User: What is the target, and where is the site?

Expert: It is a short chain dehydrogenase from the Burkholderia cepacia complex. The site is an exposed strand with helices on either side. All structures and outcomes here are computed, not measured.

User: The target sequence is: MHGTFPEAVEDADLDGWRAVFDTNVFGTMTLTQEIVPHMKRQKRGAIVMINTQATRKPFAGESGYAVSKGALAVAAKYLARELGVHGICANSIHMGWMWSVPTQTYFRQAAAEYGMTEEQIIAPIASNIALAKLPTDDDCARAALFLASDYANAVTGATLDANGGDFMP

The starting binder, 80 residues long, is: SRRHMSRKERERYDRIDRLAREIMERQKEIFRRGGISTSGLNSRSLRFLKKVLDAAYDVYGEEEIEDFIESFLLNVTGIP

Predicted starting complex, target first:
């Protein structure tokens, strides 16, 4: 689902880790290095790293994906520190469960596999979330928009936990 | 649903779809030039990007959204 099969970290296929790092870390930094010269010329820019609470609230079986996103979290801080003098902000948004088509498909499949209703699968997850529901992908998109907009001109090097209160670091 | 949208709503939807696909294709081209697989820039990436642009359209409107797009980089690879 996140580019690798779920697997125990001690048995993880490290070629799979390399593939996830290639996409998530090197791909993102390649995009960043392509775009930053334009932002420098404009003395204005916003870089938003789409990230995950799994970097700090581990979800068993997703170690390679989470480790790659941890690298991005650090990269965002270096971008913020070094590019701030050029009017460029760099921030991370750390998502938890997101009510989206892929997640709805996951719940449907899990319900069928365990002989349960979707509500029975979802309820324990929602009970751990302070807002008592999974944030929608619209909610998460609006949070990302905030970080990308001029409303966030004073925000750089920050982590925004857009997870409905599922994890409070 | 799309079939119940006014002409103006349909035009907005189509413009957001076009803008999102242009951003995504440019990112894929950059990946390819760098020798990086584009598999991480997928349908989840496109869907999320469209939702960000749709929200941006509410804030900036038709006249300012392209200027907004020029001012930011949203990393959409590996959407959770």
């Amino acid at each position: 689902m996140h580019g690798t099969f779920p697997e125990a970290v001690e048995d993880a296929d490290l070629d799979g880790w390399r593939a996830v790092f290639d996409t998530n870390v090197f791909g993102t930094m390649t995009l960043t290095q392509e775009i930053v010269p334009h932002m420098k010329r404009q003395k204005r820019g916003a870089i938003v790293m789409i990230n995950t609470q799994a970097t700090r609230k581990p979800f068993a079986g997703e170690s390679g994906y989470a480790v790659s996103k941890g690298a991005l979290a650090v990269a965002a801080k270096y971008l913020a520190r070094e590019l701030g003098v050029h009017g460029i902000c760099a921030n991370s948004i750390h998502m938890g469960w997101m009510w989206s088509v892929p997640t709805q498909t996951y719940f449907r499949q899990a319900a069928a596999e365990y002989g349960m209703t979707e509500e029975q699968i979802i309820a324990p997850i929602a009970s751990n979330i302070a807002l008592a529901k999974l944030p929608t992908d619209d909610d998460c998109a609006r949070a990302a928009l905030f970080l990308a907009s001029d409303y966030a001109n004073a925000v750089t090097g920050a982590t925004l936990d857009a997870n409905g209160g599922d994890f409070m670091p | 649903s799309r079939r119940h949208m006014s002409r103006k709503e349909r035009e907005r939807y189509d413009r957001i779809d076009r803008l999102a696909r242009e951003i995504m294709e440019r990112q894929k081209e950059i990946f390819r030039r760098g020798g990086i697989s584009t598999s991480g820039l997928n349908s989840r990436s496109l869907r999320f990007l469209k939702k960000v642009l749709d929200a941006a359209y509410d804030v900036y409107g038709e006249e300012e959204i392209e200027d907004f797009i020029e001012s930011f980089l949203l990393n959409v690879t590996g959407i959770p």

In the first trial, does tyrosine in place of both Ile30 (first helix) and Lys51 (second helix) reduce affinity?

Expert: Yes, predicted affinity falls. Tyr30 loses the target's Thr30, and uncharged Tyr51 cannot keep lysine's salt bridges to the target's Asp137 and Asp138. Either loss could matter.

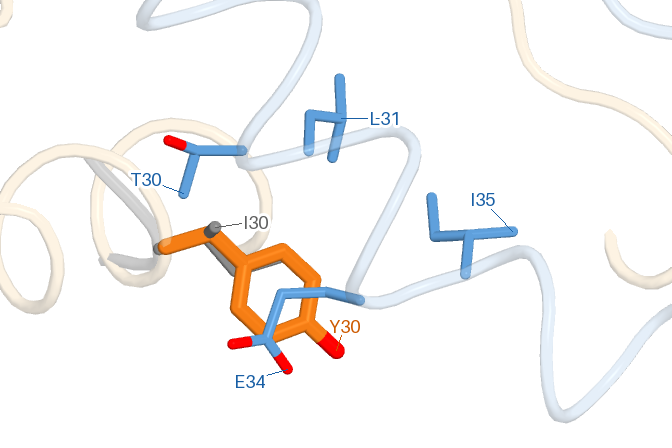
Tyrosine in place of Ile30 near target Thr30, Leu31 and Glu34, with the old side chain gray, the new orange and the target blue. Only one of the repeated predictions is pictured each time, with dashes for its possible hydrogen bonds; only those that persist from model to model count as bonds in the text.

User: What are glutamate in place of Val52 and threonine in place of Ser71 (third helix) likely to do?

Expert: Likely diminish binding greatly, with no reliable pose emerging. Val52 rests against the target's Ala141, where a charge may fit poorly, but Ser71's backbone bond to target Ala46 could also be disturbed.

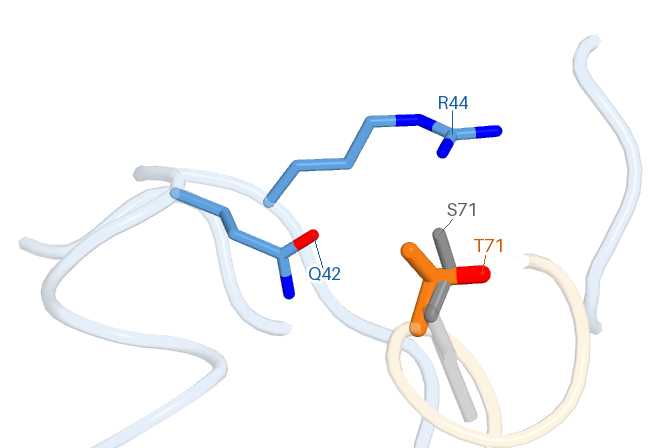
Threonine in place of Ser71 near target Gln42 and Arg44.

User: Where does the binder stand with arginine in place of Leu73 (strand) and serine in place of Pro80 (tail)?

Expert: Level with the best design so far, as modelled. Arg73 gives up the target's Leu31 and Thr32 but keeps backbone bonds to Ala46 and Val48, which may matter more. Residue 80 trades target Met95 for Tyr65.

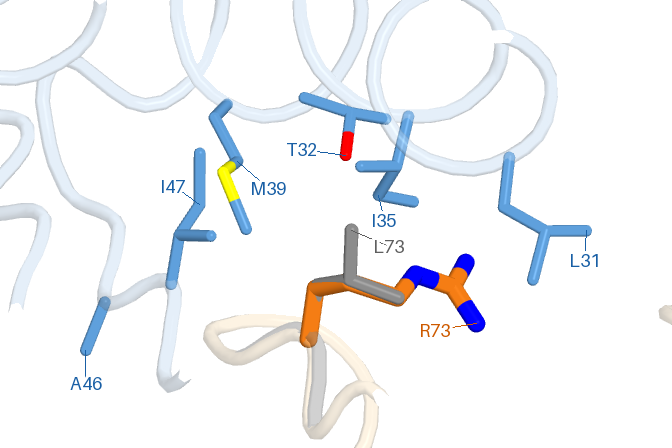
Arginine in place of Leu73 near target Leu31, Ile35 and Ile47.

User: Before I order asparagine in place of Arg26, methionine in place of Phe31, arginine in place of Ala56 and glutamate in place of Phe72, do they hurt binding?

Expert: Yes, predicted binding suffers. Glu72 only grazes the target's Ala46 and Ala148, which the ring covered, so lost nonpolar contact may contribute. Residues 31 and 56 keep their partners, and 26 has no steady one.

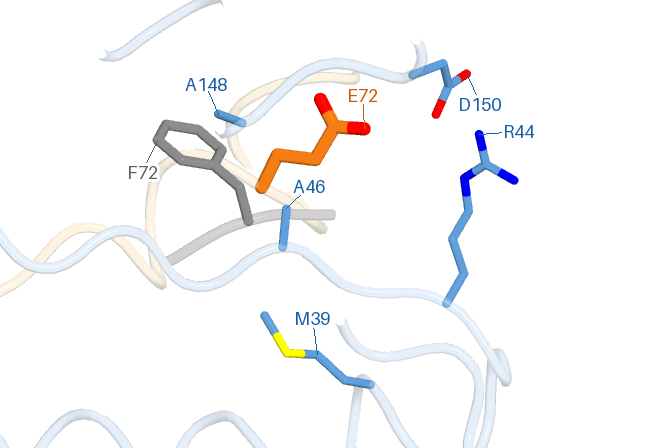
Glutamate in place of Phe72 near target Arg44, Ala46 and Ala148.

User: Are threonine in place of Arg33 and arginine in place of Glu70 an upgrade?

Expert: No, a predicted sideways move. The first helix loses its salt bridge to target Glu34, while Arg70's backbone bonds to target His38. That bridge looks dispensable.

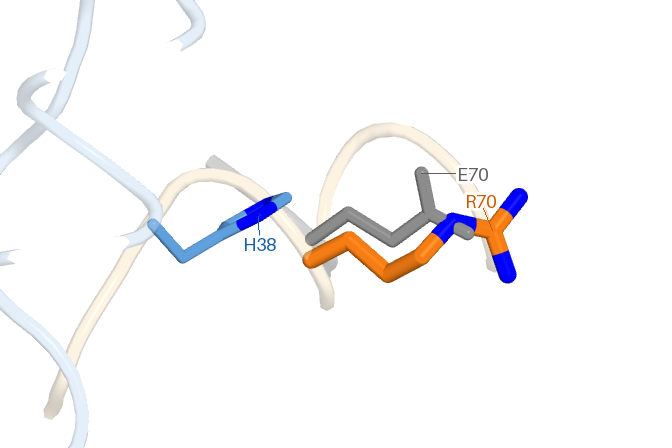
Arginine in place of Glu70 near target His38.

User: Are asparagine in place of Arg44 and leucine in place of Ser71 expected to enhance or reduce affinity?

Expert: Expected to do neither. Asn44, in the second helix, loosens its contact with target Pro102. Leu71 keeps the backbone bond and adds contact with the target's Gln42 and Arg44.

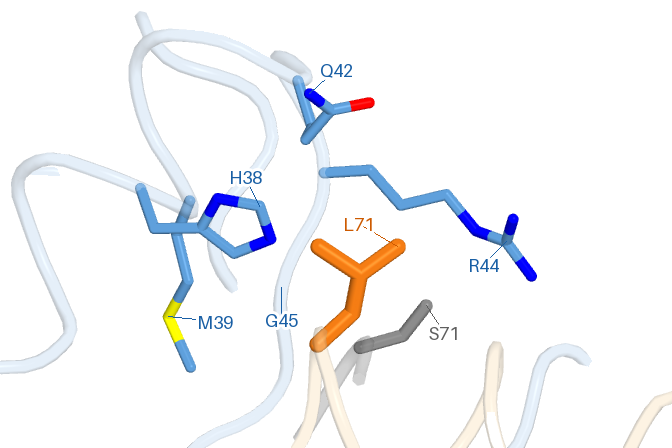
Leucine in place of Ser71 near target Gln42 and Arg44.

User: Does that same leucine, with glutamine in place of Ala56, reduce affinity?

Expert: Yes, sharply, in the prediction. Gln56 still touches target Leu145, but the binder's Lys51 loses its bridge to Asp137. Since the previous trial tolerates Leu71, suspicion falls on the larger, polar residue at 56, without proof.

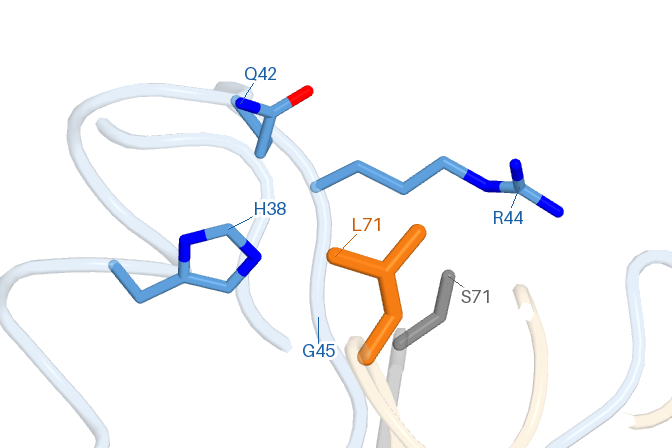
Leucine in place of Ser71 near target His38, Gln42 and Arg44.

User: What is tyrosine in place of both Gln27 and Phe31, in the first helix, likely to do?

Expert: Likely enhance binding, making this the best design so far. Both positions still touch target Leu31. Tyr31 also keeps Gly27 and hydrogen-bonds to the target's Thr23 backbone, which phenylalanine's ring cannot do. That may help, though neither mutation appears alone.

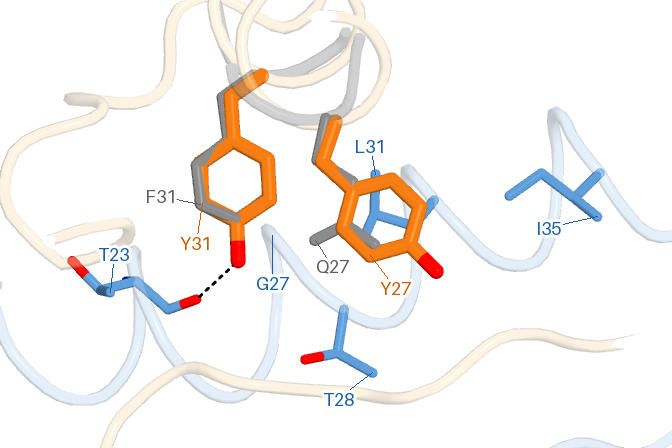
Tyrosines in place of Gln27 and Phe31 near target Thr23, Gly27 and Leu31.

User: From that design, where do isoleucine in place of Tyr27, tyrosine in place of Gly40, serine in place of Val52 and glutamate in place of Ser71 leave us?

Expert: Far behind, by prediction, and without a trustworthy pose. Val52's nonpolar contact with the target's Ala141 and Leu145 is again at stake, but no single cause can be identified.

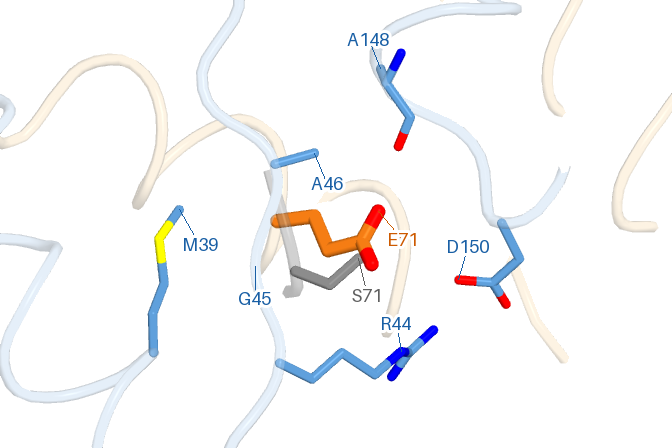
Glutamate in place of Ser71, overlaid on the earlier pose, near target Arg44 and Ala46.

User: Do methionine in place of Ile36 and glutamine in place of Gly78, both in loops, hurt binding?

Expert: No, they are predicted to be essentially neutral. Met36 adds target Thr30 to its contacts, and Gln78 hydrogen-bonds to target Asn24 while keeping the backbone bond to Tyr65. The contacts don't explain the lack of gain.

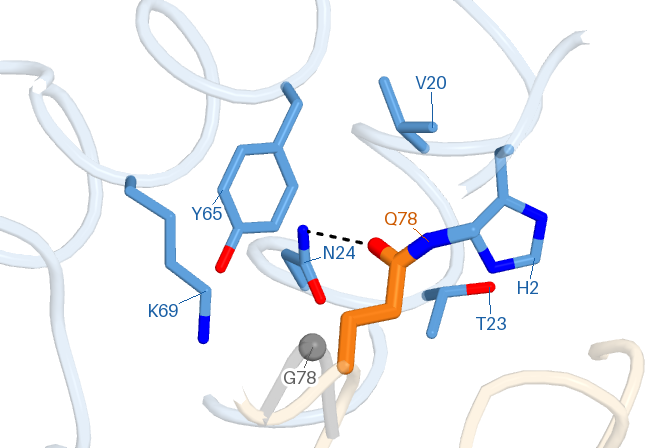
Glutamine in place of Gly78 near target Thr23, Asn24 and Tyr65.

User: Are valine in place of Tyr60 and proline in place of Leu73 an upgrade?

Expert: No, a large predicted downgrade. Proline lacks an amide hydrogen, and the backbone bonds to the target's Ala46 and Val48 vanish. Arginine kept them, so broken strand pairing is a plausible cause. Val60 also loses tyrosine's bond to target Asp150.

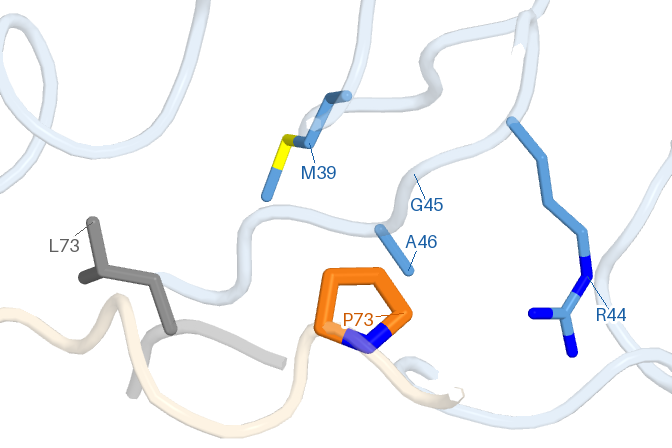
Proline in place of Leu73, with the old binder overlaid on the new pose, near target Met39 and Ala46.

User: Should aspartate in place of Arg33, glutamine in place of Phe48, leucine in place of Ala55 and phenylalanine in place of Tyr60 enhance or reduce affinity?

Expert: Neither is expected. In the second helix, Gln48 leaves the target's nonpolar pocket around Ile50, Met95 and Ala144 and bonds to Asp137's backbone. Residues 33 and 60 lose their polar links. Leu55's firmer contact with target Ala141 and Arg142 may compensate.

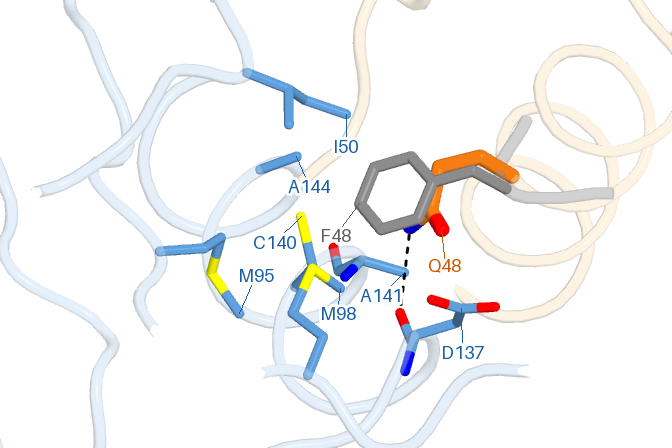
Glutamine in place of Phe48 near target Ile50, Met95 and Asp137.

User: Do aspartate in place of Glu70, asparagine in place of Ser71, leucine in place of Phe72 and isoleucine in place of Asn75 reduce affinity?

Expert: No, they raise predicted affinity, giving a new best design so far. Asp70 and Asn71 hydrogen-bond to the target's His38 and Gln42, respectively, and Leu72 meets Ala46 and Ala148. Ile75, whose branched shape suits strands, stays against target Thr28 and Met49 and adds backbone pairing with Ile50. The credit belongs to the set.

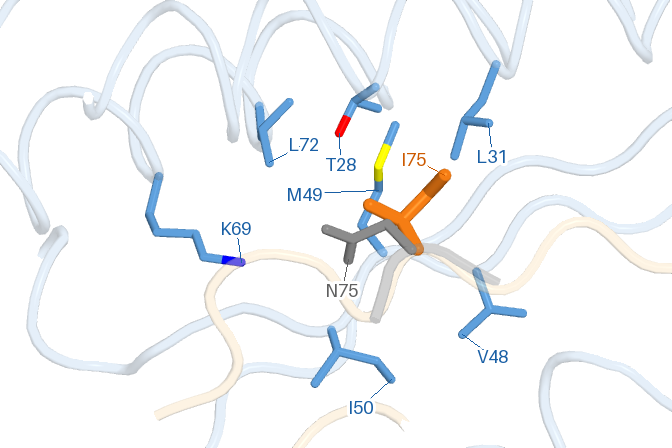
Isoleucine in place of Asn75 near target Thr28, Met49 and Ile50.

User: On that design, what are aspartate in place of Tyr31 and tyrosine in place of Ser37 likely to do?

Expert: Likely diminish binding. Short, charged Asp31 loses all steady target contact. Tyr37 reaches from the loop to the target's Gly27, Thr28 and Leu31, but apparently cannot make up for it.

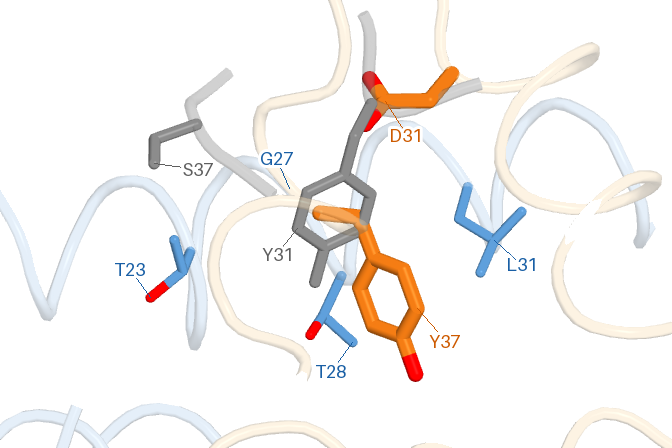
Aspartate in place of Tyr31 and tyrosine in place of Ser37 near target Thr23, Gly27 and Leu31.

User: Where does the binder stand with arginine in place of Phe48, histidine in place of Val52, tryptophan in place of Val59 and isoleucine in place of Asn71?

Expert: Far behind in the prediction. Arg48 abandons the pocket and bridges to target Asp137, which Lys51 no longer does. His52 reaches the pocket's Ile50, Trp59 meets target Leu145 and Tyr151, and Ile71 loses the bond to Gln42. Since glutamine was tolerated at 48, losing the ring may not be the whole cause.

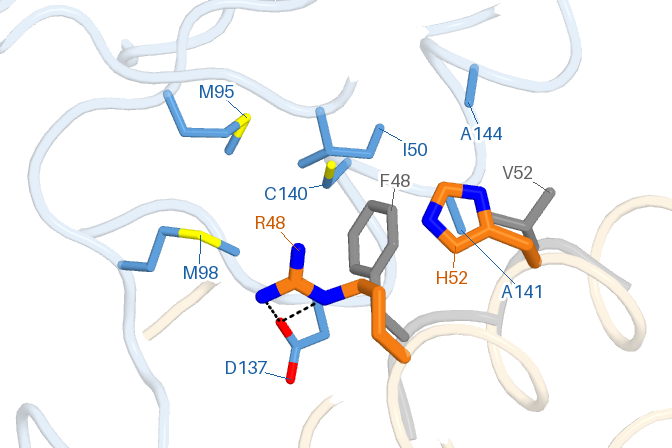
Arginine in place of Phe48 and histidine in place of Val52 near target Ile50, Asp137 and Ala141.

User: Do tyrosine in place of Phe48, threonine in place of Lys51, alanine in place of Leu74 and serine in place of Gly78 hurt binding?

Expert: Yes, predicted binding suffers badly. Tyr48 retains only the target's Ile50 and Met95, Thr51 forms no salt bridges, Ala74 falls short of target Val48 and Ile50, and Ser78 loses the bond to Tyr65. These losses may add up.

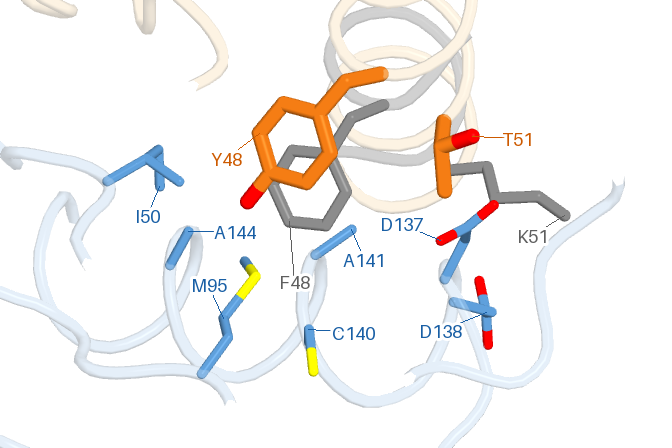
Tyrosine in place of Phe48 and threonine in place of Lys51 near target Ile50, Met95 and Asp137.

User: Which design is best overall?

Expert: The one carrying Tyr27, Tyr31, Asp70, Asn71, Leu72 and Ile75: SRRHMSRKERERYDRIDRLAREIMERYKEIYRRGGISTSGLNSRSLRFLKKVLDAAYDVYGEEEIEDFIDNLLLIVTGIP

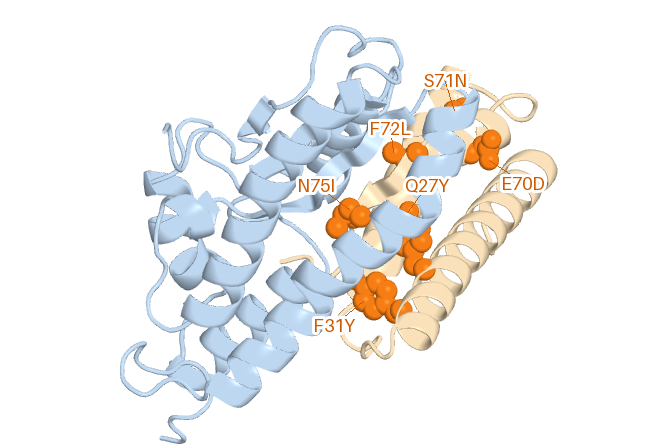
The final complex, with the target pale blue, the binder pale orange and mutated side chains as orange spheres.

User: What does this target want from a binder?

Expert: The predictions favor backbone pairing between binder residues 71 to 75 and the target's Ala46, Val48 and Ile50, with nonpolar side chains along the binder's strand and short polar ones at 70 and 71 for target His38 and Gln42. They favor tyrosines at 27 and 31 over target Leu31, the latter reaching Thr23. In the second helix, they favor lysine at 51 for the target's aspartates and small nonpolar residues at 52 and 56. Phe48 fills the pocket, though one variant does as well without it.

They disfavor proline at 73, acids at 31 and 72, and polar residues at 52. Every trial combines mutations, so these preferences for individual positions remain inferences.